# Minibinder variants against a Nitrososphaera HEPN domain-containing protein

Target sequence: MPFKYVDDGHRIGMIEDVMSHARQVFEQGLQLEAILLAHEYLEQKLNALHRKAYGPDTIHRRFKQLIDMFRSEGLLRAEDYAVLNEFNRLRNVNANQILDFSLTLRGAKKGDMIKAMDLAVESEQIISRLSQESGERPRKSRKKPRHG

Starting binder: DDDEEEIEKLISRFKPTLAIFGYSEEEIEEFVAIIRKAAKKSKNPKKTARKLFQKILRRIALR

Predicted complex (target, then binder):
Amino acid sequence: MPFKYVDDGHRIGMIEDVMSHARQVFEQGLQLEAILLAHEYLEQKLNALHRKAYGPDTIHRRFKQLIDMFRSEGLLRAEDYAVLNEFNRLRNVNANQILDFSLTLRGAKKGDMIKAMDLAVESEQIISRLSQESGERPRKSRKKPRHG
Amino acid sequence: DDDEEEIEKLISRFKPTLAIFGYSEEEIEEFVAIIRKAAKKSKNPKKTARKLFQKILRRIALR
């Protein structure tokens, strides 16, 4: 029975305002946790956009794959991509420190987390604009990849 | 005894993370109970508890 409650969809979909919650968590001093929460939320939003464009059978993809795909398809301006990419980089460089069980701070650089939090807020604004623009355009007609 | 202290430290470090990701107090205590039970049965309780918490964290916070 041990991990029935850990699902791939994550509980964060039940949180009413995830970015506000993440900012509050950050202000309380749990900076790495806030960034990991924000990253999962924004990845879910990027996947929702991807599924809206290509259909409900579209598989979940990682943050980097999605922003690279949106950039190559002309859906992201270069400056918007740079914000999303840097947020993702700062999260990834620090993410594994959450697993460090030493008695010290989790090892995440405070400066990286401050910058990442600012970029997360900006990233949400970018993704929200993409969501609004996608809702105003016809759904793209494109064959889906076959299951592997 | 020493293992019990380290396991309680691990638990106290992970509970806030579970709560941040939307798990209820009841769900968190169920995770904790499972981990305590598995650690108690293990030949290496600290390693078992650490591995189980890392598995949970990978599923909820790391992708």
């Amino acid at each position: 029975m041990p991990f029935k409650y850990v699902d791939d969809g994550h509980r964060i979909g039940m949180i009413e305002d995830v970015m506000s919650h993440a900012r509050q968590v950050f202000e309380q001093g749990l900076q790495l946790e806030a960034i990991l929460l924000a990253h999962e939320y924004l990845e879910q939003k990027l996947n929702a956009l991807h599924r809206k464009a290509y259909g409900p059978d579209t598989i979940h993809r990682r943050f980097k794959q999605l922003i690279d795909m949106f950039r190559s398809e002309g859906l992201l301006r270069a400056e918007d991509y740079a914000v999303l990419n840097e947020f993702n980089r700062l999260r990834n460089v620090n993410a594994n420190q959450i697993l460090d069980f030493s008695l010290t701070l989790r090892g995440a650089k405070k400066g990286d987390m401050i910058k990442a939090m600012d970029l997360a807020v900006e990233s949400e604004q970018i993704i929200s604009r993409l969501s609004q623009e996608s809702g105003e355009r016809p759904r793209k007609s494109r064959k889906k990849p076959r299951h592997g | 005894d020493d293992d019990e202290e380290e396991i309680e430290k691990l638990i106290s470090r992970f509970k806030p993370t579970l709560a941040i990701f939307g798990y209820s107090e009841e769900e968190i205590e169920e995770f904790v109970a499972i981990i305590r039970k598995a650690a108690k049965k293990s030949k290496n309780p600290k390693k078992t508890a650490r591995k189980l918490f890392q598995k949970i964290l990978r599923r909820i916070a790391l992708r």

All structures and binding effects here are computed predictions that would need experiments to confirm them.

## Helix 3 and its neighbours

Problem: The first round makes K55E and L62F in the starting binder, which is the template, or best design so far. In helix 3, Lys55 touches target Phe3, while Leu62 nestles against target Leu36, Ala95, Ile98 and Leu99. Should this be considered a gain-of-binding variant?

Solution: No, it is predicted to lose binding, so the template stays. The variant cannot be placed reliably on the target, and either the charge reversal or the bulkier ring could be responsible.

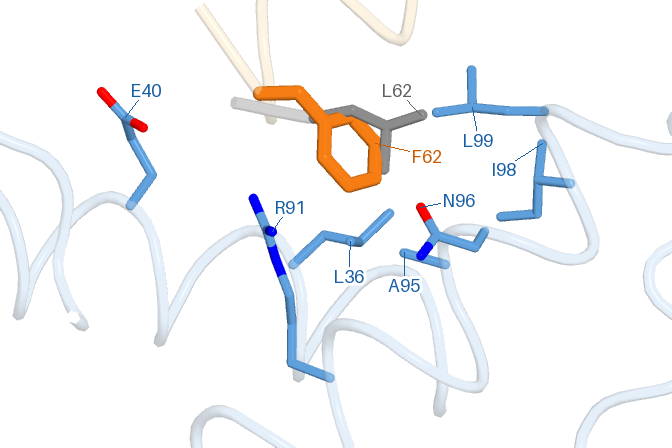
L62F near target Leu36, Ala95, Ile98 and Leu99, with the old side chain gray, the new one orange and target residues blue. Here and below, any dashes link polar atoms that lie close in one sampled model; the text goes by what most predictions agree on, which may be fewer bonds.

Problem: Gln54, in helix 3, lies against target Leu99 and Phe101. Is Q54M better, worse or the same as the template for binding?

Solution: Worse, by prediction, with no dependable binding geometry. Methionine might seem suited to these hydrophobic neighbours, but the glutamine amide may offer a useful polar interaction.

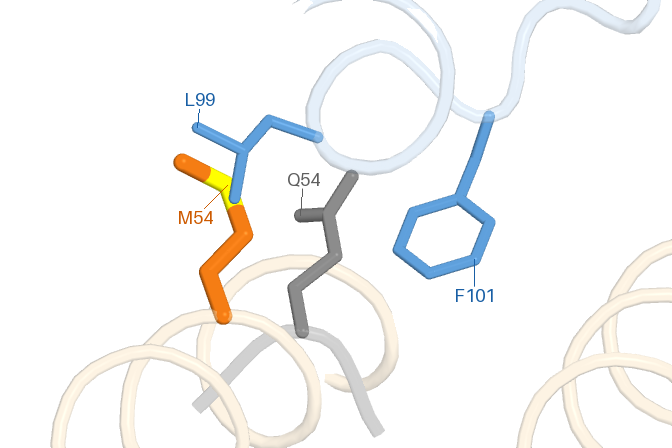
Q54M beside target Leu99 and Phe101.

Problem: Arg50 in helix 3 touches target Phe101. At the binder's tail, Arg63 forms a salt bridge with target Glu43 and a hydrogen bond with target His60. Verdict on R50N with R63S?

Solution: Strongly detrimental in the prediction, and the new contacts are uncertain. Both mutations give up reach and positive charge, though their costs cannot be separated.

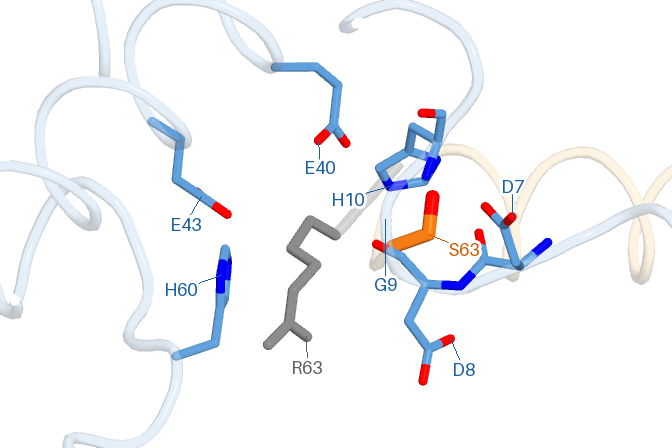
R63S overlaid on the template's pose, near target Glu40, Glu43 and His60.

Problem: This round pairs Q54L with I56V in helix 3. Gln54 meets target Leu99 and Phe101, and Ile56 meets target Phe3 and Val6. Should the pair count as a gain of binding?

Solution: No, a large loss is predicted, without a trustworthy arrangement of the complex. As with Q54M, removing the amide is a plausible cause, but it is not isolated here.

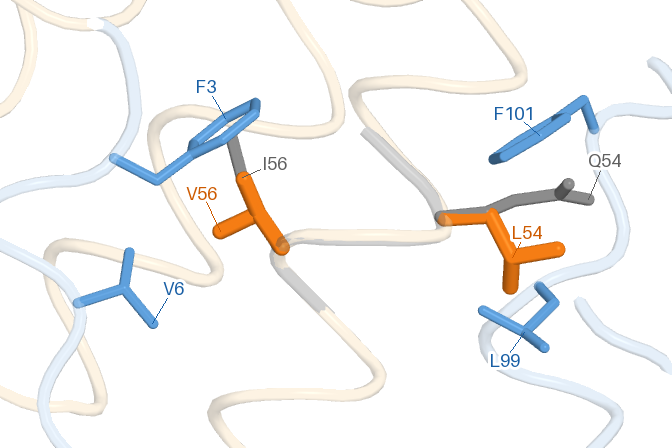
Q54L and I56V overlaid on the template's pose, with target Phe3, Val6, Leu99 and Phe101.

Problem: The binder's loop residue Tyr23 hydrogen-bonds to the backbone of target Tyr5 and rests against target Tyr5 and Arg11. Leu62 occupies the patch around target Ala95. Is Y23F with L62F better, worse or the same?

Solution: Far worse, as computed, and its placement is unclear. Losing the tyrosine hydroxyl may matter, as may putting a rigid ring at position 62.

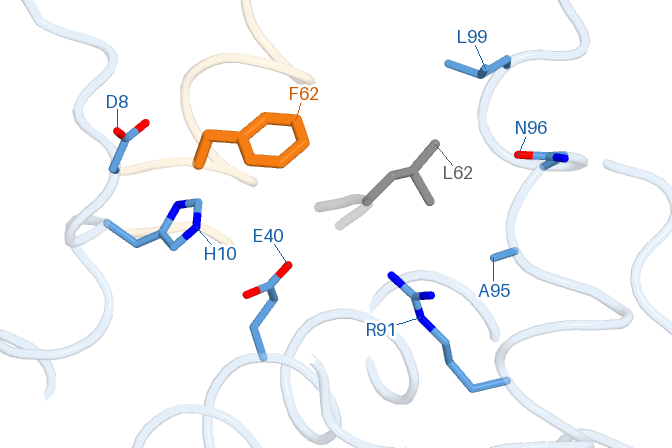
L62F overlaid on the template's pose, near target Arg91, Ala95 and Leu99.

Problem: Ile20 in helix 1 touches target Val25, Leu30, Glu33 and Leu37, and its backbone hydrogen-bonds to target His21. Leu62 contacts target Leu36, Ala95, Ile98 and Leu99. Verdict on I20V with L62F?

Solution: Predicted to be neutral, so the template stays. Val20 loses only target Leu30, while Phe62 trades target Leu36 and Ile98 for Asn96. New hydrogen bonds, from binder Thr17 to target Glu33 and from binder Arg63 to the target Asp8 backbone, may offset the lost packing.

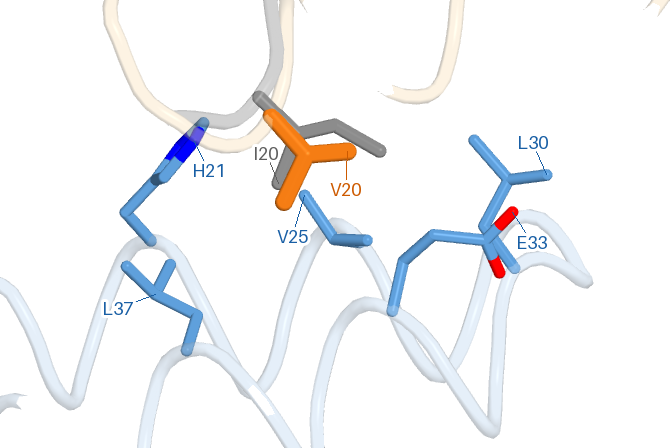
I20V among target His21, Val25, Leu30, Glu33 and Leu37.

Problem: Leu57 in helix 3 leans on target Leu99. Should L57M be considered a gain-of-binding variant?

Solution: No, predicted binding falls sharply, leaving no reliable picture of the contacts. Both residues are hydrophobic, so leucine's branched shape probably fits better than the longer, more flexible methionine.

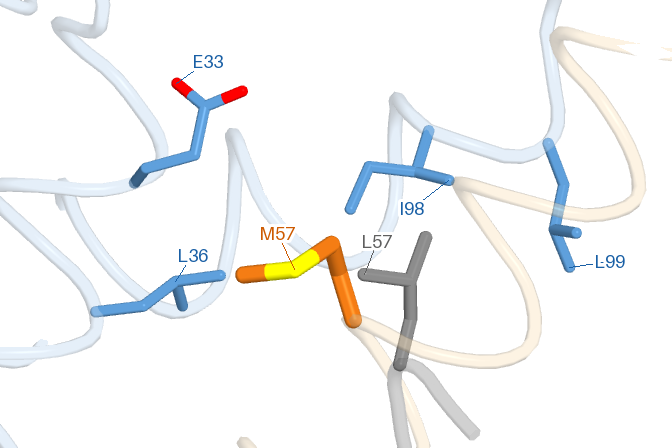
L57M near target Leu36, Ile98 and Leu99.

Problem: Binder Arg50 touches target Phe101, and binder Arg63 reaches target Glu43 and His60. Is R50L with R63A better, worse or the same as the template?

Solution: Far worse in the prediction, with an uncertain binding mode. Nonpolar replacements fare as poorly as polar ones, suggesting that at least one arginine matters for its charge or length.

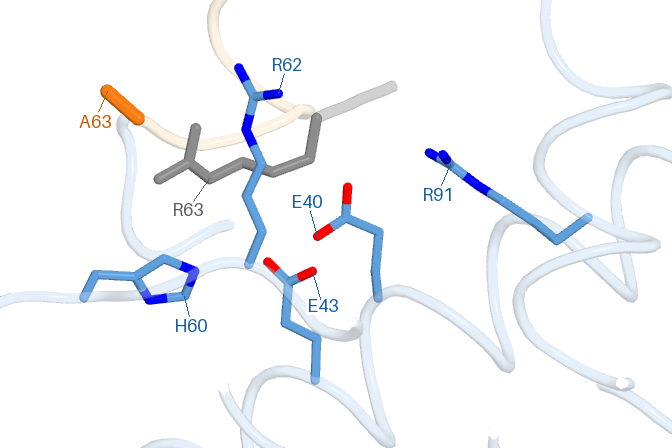
R63A overlaid on the template's pose, near target Glu40, Glu43 and His60.

Problem: Ala61, near the end of helix 3, touches target Leu36, and its backbone hydrogen-bonds to target Arg91. Verdict on A61V?

Solution: Beneficial, by prediction, and this becomes the template. Val61 keeps target Leu36 and adds Ile98, although the Arg91 bond disappears. Elsewhere, binder Arg63 gains target Asp8, and binder Gln54 leaves target Phe101. Valine likely fills hydrophobic space that alanine leaves open.

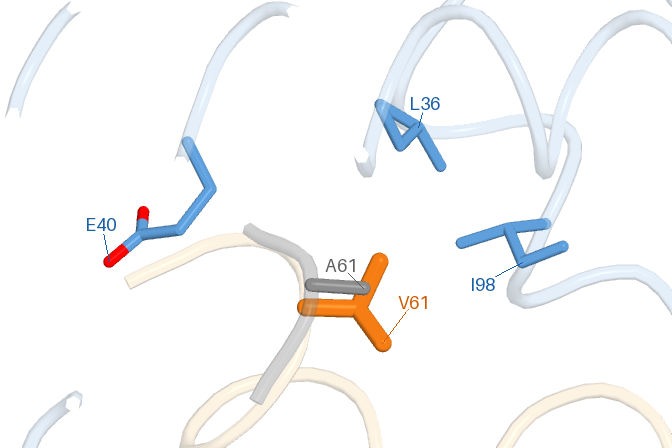
A61V beside target Leu36, Glu40 and Ile98.

## The loop and helix 2

Problem: In this template, loop residue Tyr23 hydrogen-bonds to the backbones of target Tyr5 and Asp7 and lies against target Arg11. Should Y23E count as a gain of binding?

Solution: No, it is predicted to lose heavily, and its contacts cannot be assigned. Glutamate could in principle pair with target Arg11, but that apparently cannot replace the ring and its hydroxyl.

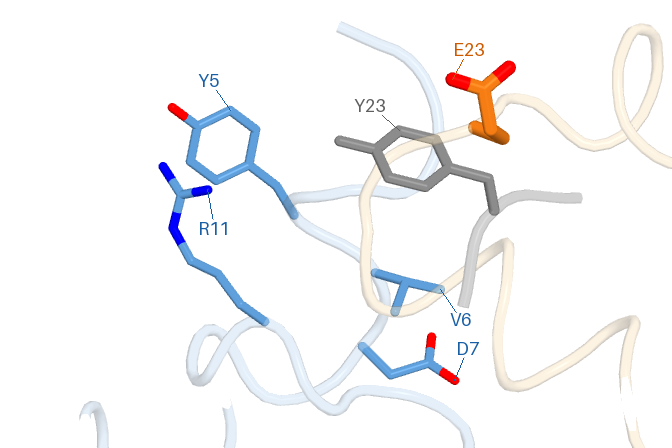
Y23E near target Tyr5, Asp7 and Arg11.

Problem: Phe31 in helix 2 sits against target Phe3, Tyr5 and Val6. Is F31S better, worse or the same?

Solution: Far worse, as modelled, with no convincing placement. Small, polar serine probably leaves this hydrophobic patch uncovered.

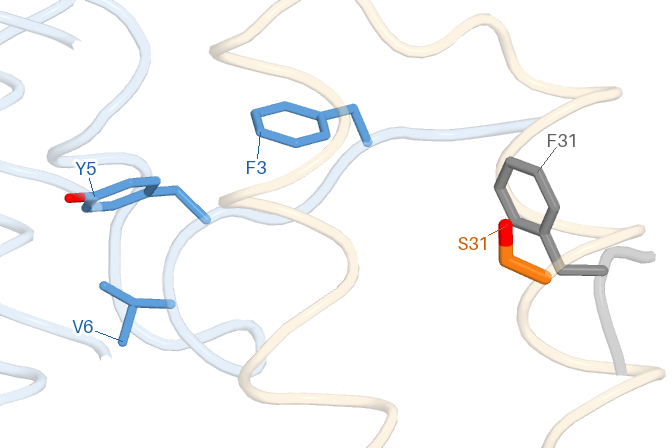
F31S beside target Phe3, Tyr5 and Val6.

Problem: Ile35, also in helix 2, makes no lasting contact with the target. Verdict on I35V?

Solution: Neutral in the prediction, and not kept. Val35 likewise stays out of steady contact, which may explain the tolerance. Other contacts shuffle: binder Ile34 gains target Pro2, for example, while binder Glu30 loses target Tyr5.

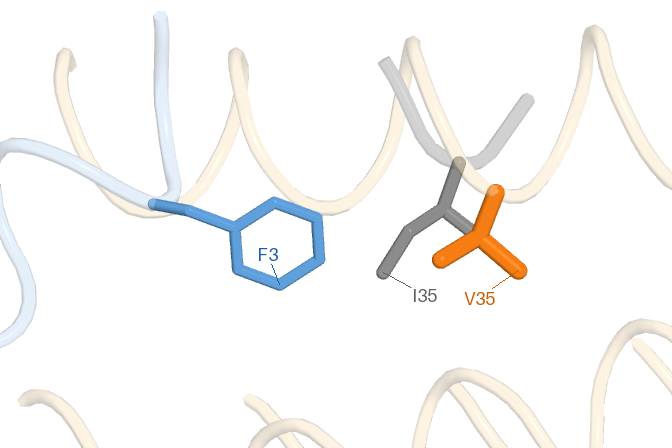
I35V with target Phe3.

## Helix 3 against target Ala95 to Phe101

Problem: Binder Leu62 now contacts target Ala95, Ile98 and Leu99. Should L62Y be considered a gain-of-binding variant?

Solution: No, a large loss is computed, and the bound geometry is unresolved. This patch seems to suit leucine better than an aromatic ring, consistent with no L62F combination having beaten its template.

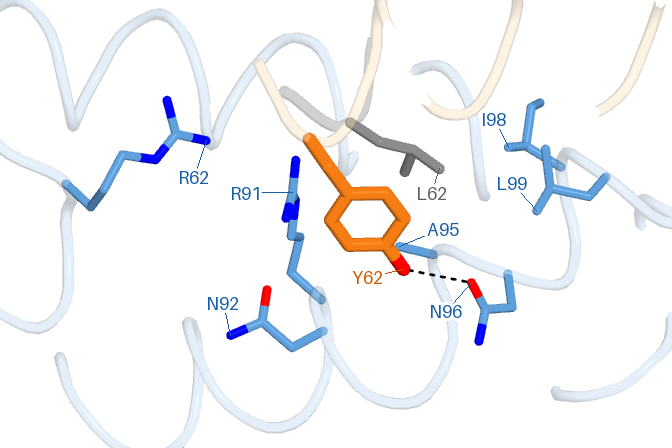
L62Y near target Ala95, Asn96, Ile98 and Leu99.

Problem: Phe53 in helix 3 meets target Phe101. Is F53A better, worse or the same as the template?

Solution: Better, by prediction, so F53A joins A61V in the template. Ala53 still touches target Phe101. Binder Thr17 gains target Ile98, while binder Arg50 loosens from target Phe101 and binder Arg63 loses target Asp8. Removing bulk may let the surfaces settle together, though the contacts alone do not explain the gain.

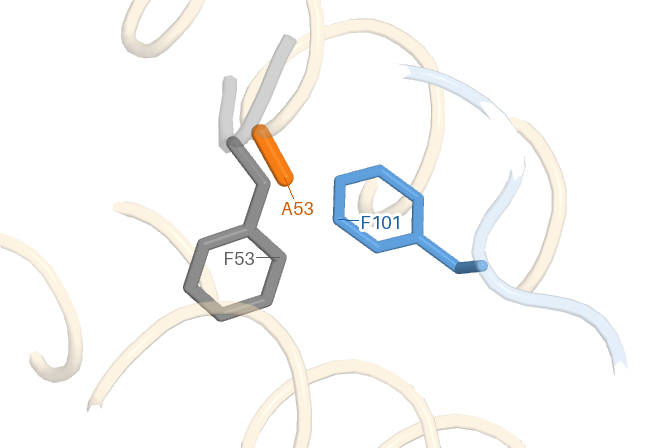
F53A beside target Phe101.

Problem: Binder Arg50 now only grazes target Phe101. Verdict on R50K?

Solution: Predicted to be neutral, and the template stands. Lys50 rests on target Phe101, and binder Arg13 moves away from the similarly charged target Arg106. Another long, positive side chain seems to serve equally well.

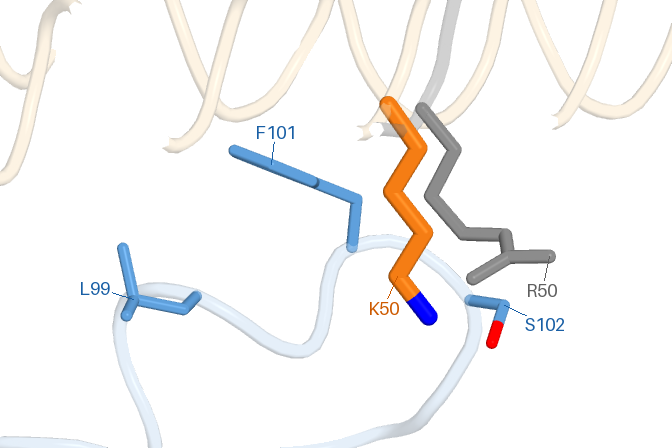
R50K near target Leu99, Phe101 and Ser102.

## Around the target's N-terminal region

Problem: This round applies Y23F and L62F to the current template. Here Tyr23 touches target Arg11, and Leu62 touches target Leu36, Ala95, Ile98 and Leu99. Should the pair count as a gain of binding?

Solution: No, predicted binding drops steeply. Phe23 contacts target Tyr5 and Arg11, but Phe62 retains only target Ala95, and binder Arg63 loses its backbone hydrogen bond to target Arg62. Poorer packing at the helix end may contribute. The missing hydroxyl is also suspect, since L62F is tolerated alongside I20V.

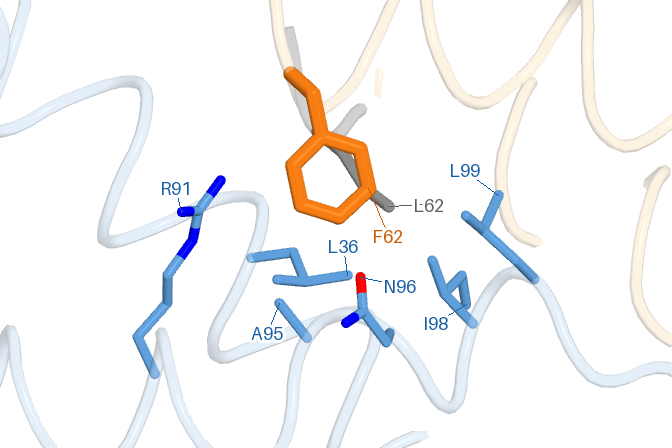
L62F among target Leu36, Ala95, Ile98 and Leu99.

Problem: Y23N replaces the loop tyrosine that lies against target Arg11. Is it better, worse or the same?

Solution: Far worse, as computed, with no dependable view of the interface. Asparagine can form hydrogen bonds, but probably lacks the reach and flat surface that tyrosine supplies.

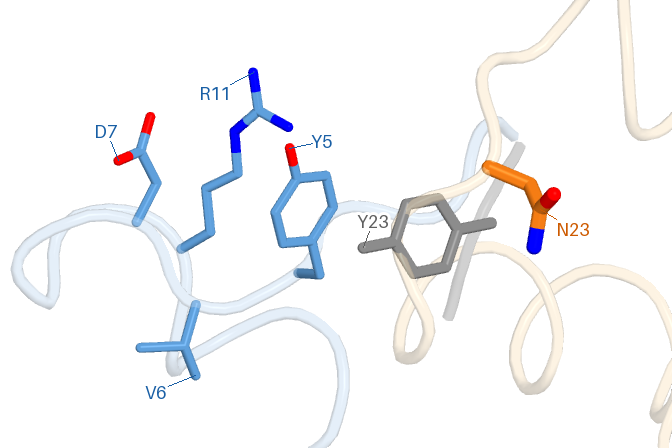
Y23N near target Tyr5, Asp7 and Arg11.

Problem: Phe31 in helix 2 now touches target Tyr5 and Val6. Verdict on F31L?

Solution: Neutral by prediction, and not carried forward. Leu31 keeps only target Tyr5, while binder Tyr23 gains a hydrogen bond to target Arg11 and binder Glu30 a salt bridge to target Lys4. Set beside F31S, this suggests that hydrophobic bulk matters more than aromaticity.

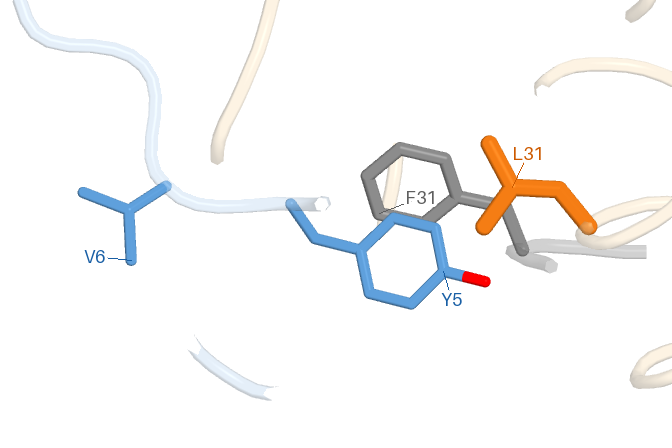
F31L beside target Tyr5 and Val6.

Problem: Ile20 in helix 1 contacts target Val25, Leu30, Glu33 and Leu37, with a backbone hydrogen bond to target His21. Ile56 in helix 3 now has no persistent target contact. Should I20V with I56V be considered a gain-of-binding variant?

Solution: Yes, it is predicted to gain binding, and both mutations are kept. Val20 gives up only target Leu30, and Val56 brushes target Val6. Binder Thr17 gains target Glu33, and binder Arg13 moves away from target Arg106. The smaller side chains may allow a closer fit, but neither mutation can take the credit alone.

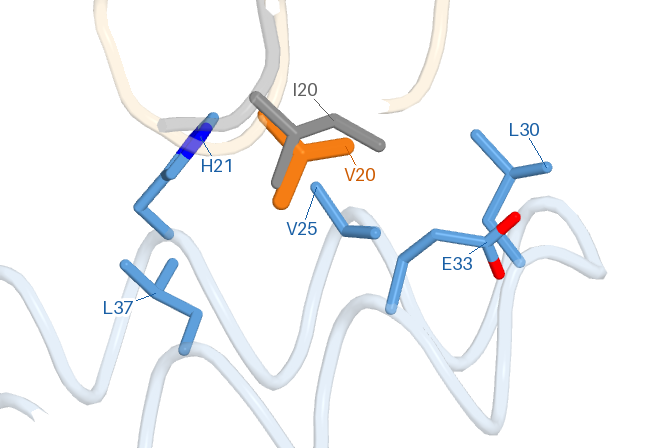
I20V among target His21, Val25, Leu30, Glu33 and Leu37.

## The whole interface

The best design carries I20V, F53A, I56V and A61V. It is predicted to bind far better than the start, with a confidently modelled interface.

Its sequence: DDDEEEIEKLISRFKPTLAVFGYSEEEIEEFVAIIRKAAKKSKNPKKTARKLAQKVLRRIVLR

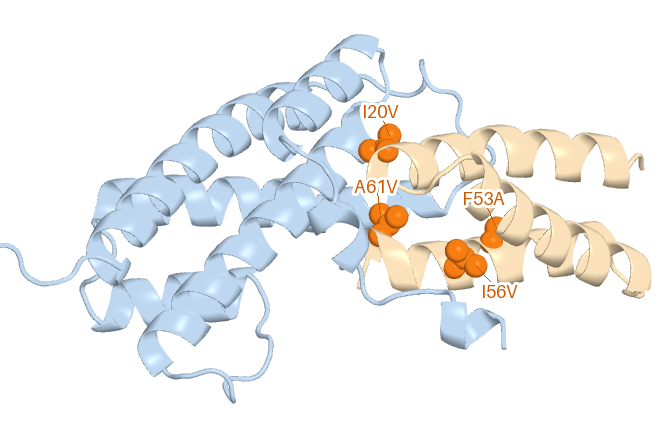
The final complex, with the target pale blue, the binder pale orange and the side chains changed by I20V, F53A, I56V and A61V as orange spheres.

The predictions favor a hydrophobic center with carefully sized side chains. Binder Val20 and Phe21 cover the area around target Leu37, while binder Leu57, Val61 and Leu62 together cover target Leu36, Ala95, Ile98 and Leu99. Beside target Phe101, alanine is preferred to phenylalanine at binder position 53. Position 31 appears to need a sizeable hydrophobic residue, either phenylalanine or leucine.

Around that center, they favor keeping binder Tyr23 against target Arg11, which also forms a salt bridge with binder Glu27. They also favor binder Gln54, which hydrogen-bonds to the target Leu99 backbone in the final model. Arginine or lysine suits position 50, and binder Arg63 pairs with target Glu40, although its contribution is never isolated.

The changes to avoid, on these predictions, are an aromatic ring at binder position 62, methionine at 57, serine at 31, a hydrophobic replacement for Gln54, replacing Tyr23, and removing the positive charges at 50 and 63 together.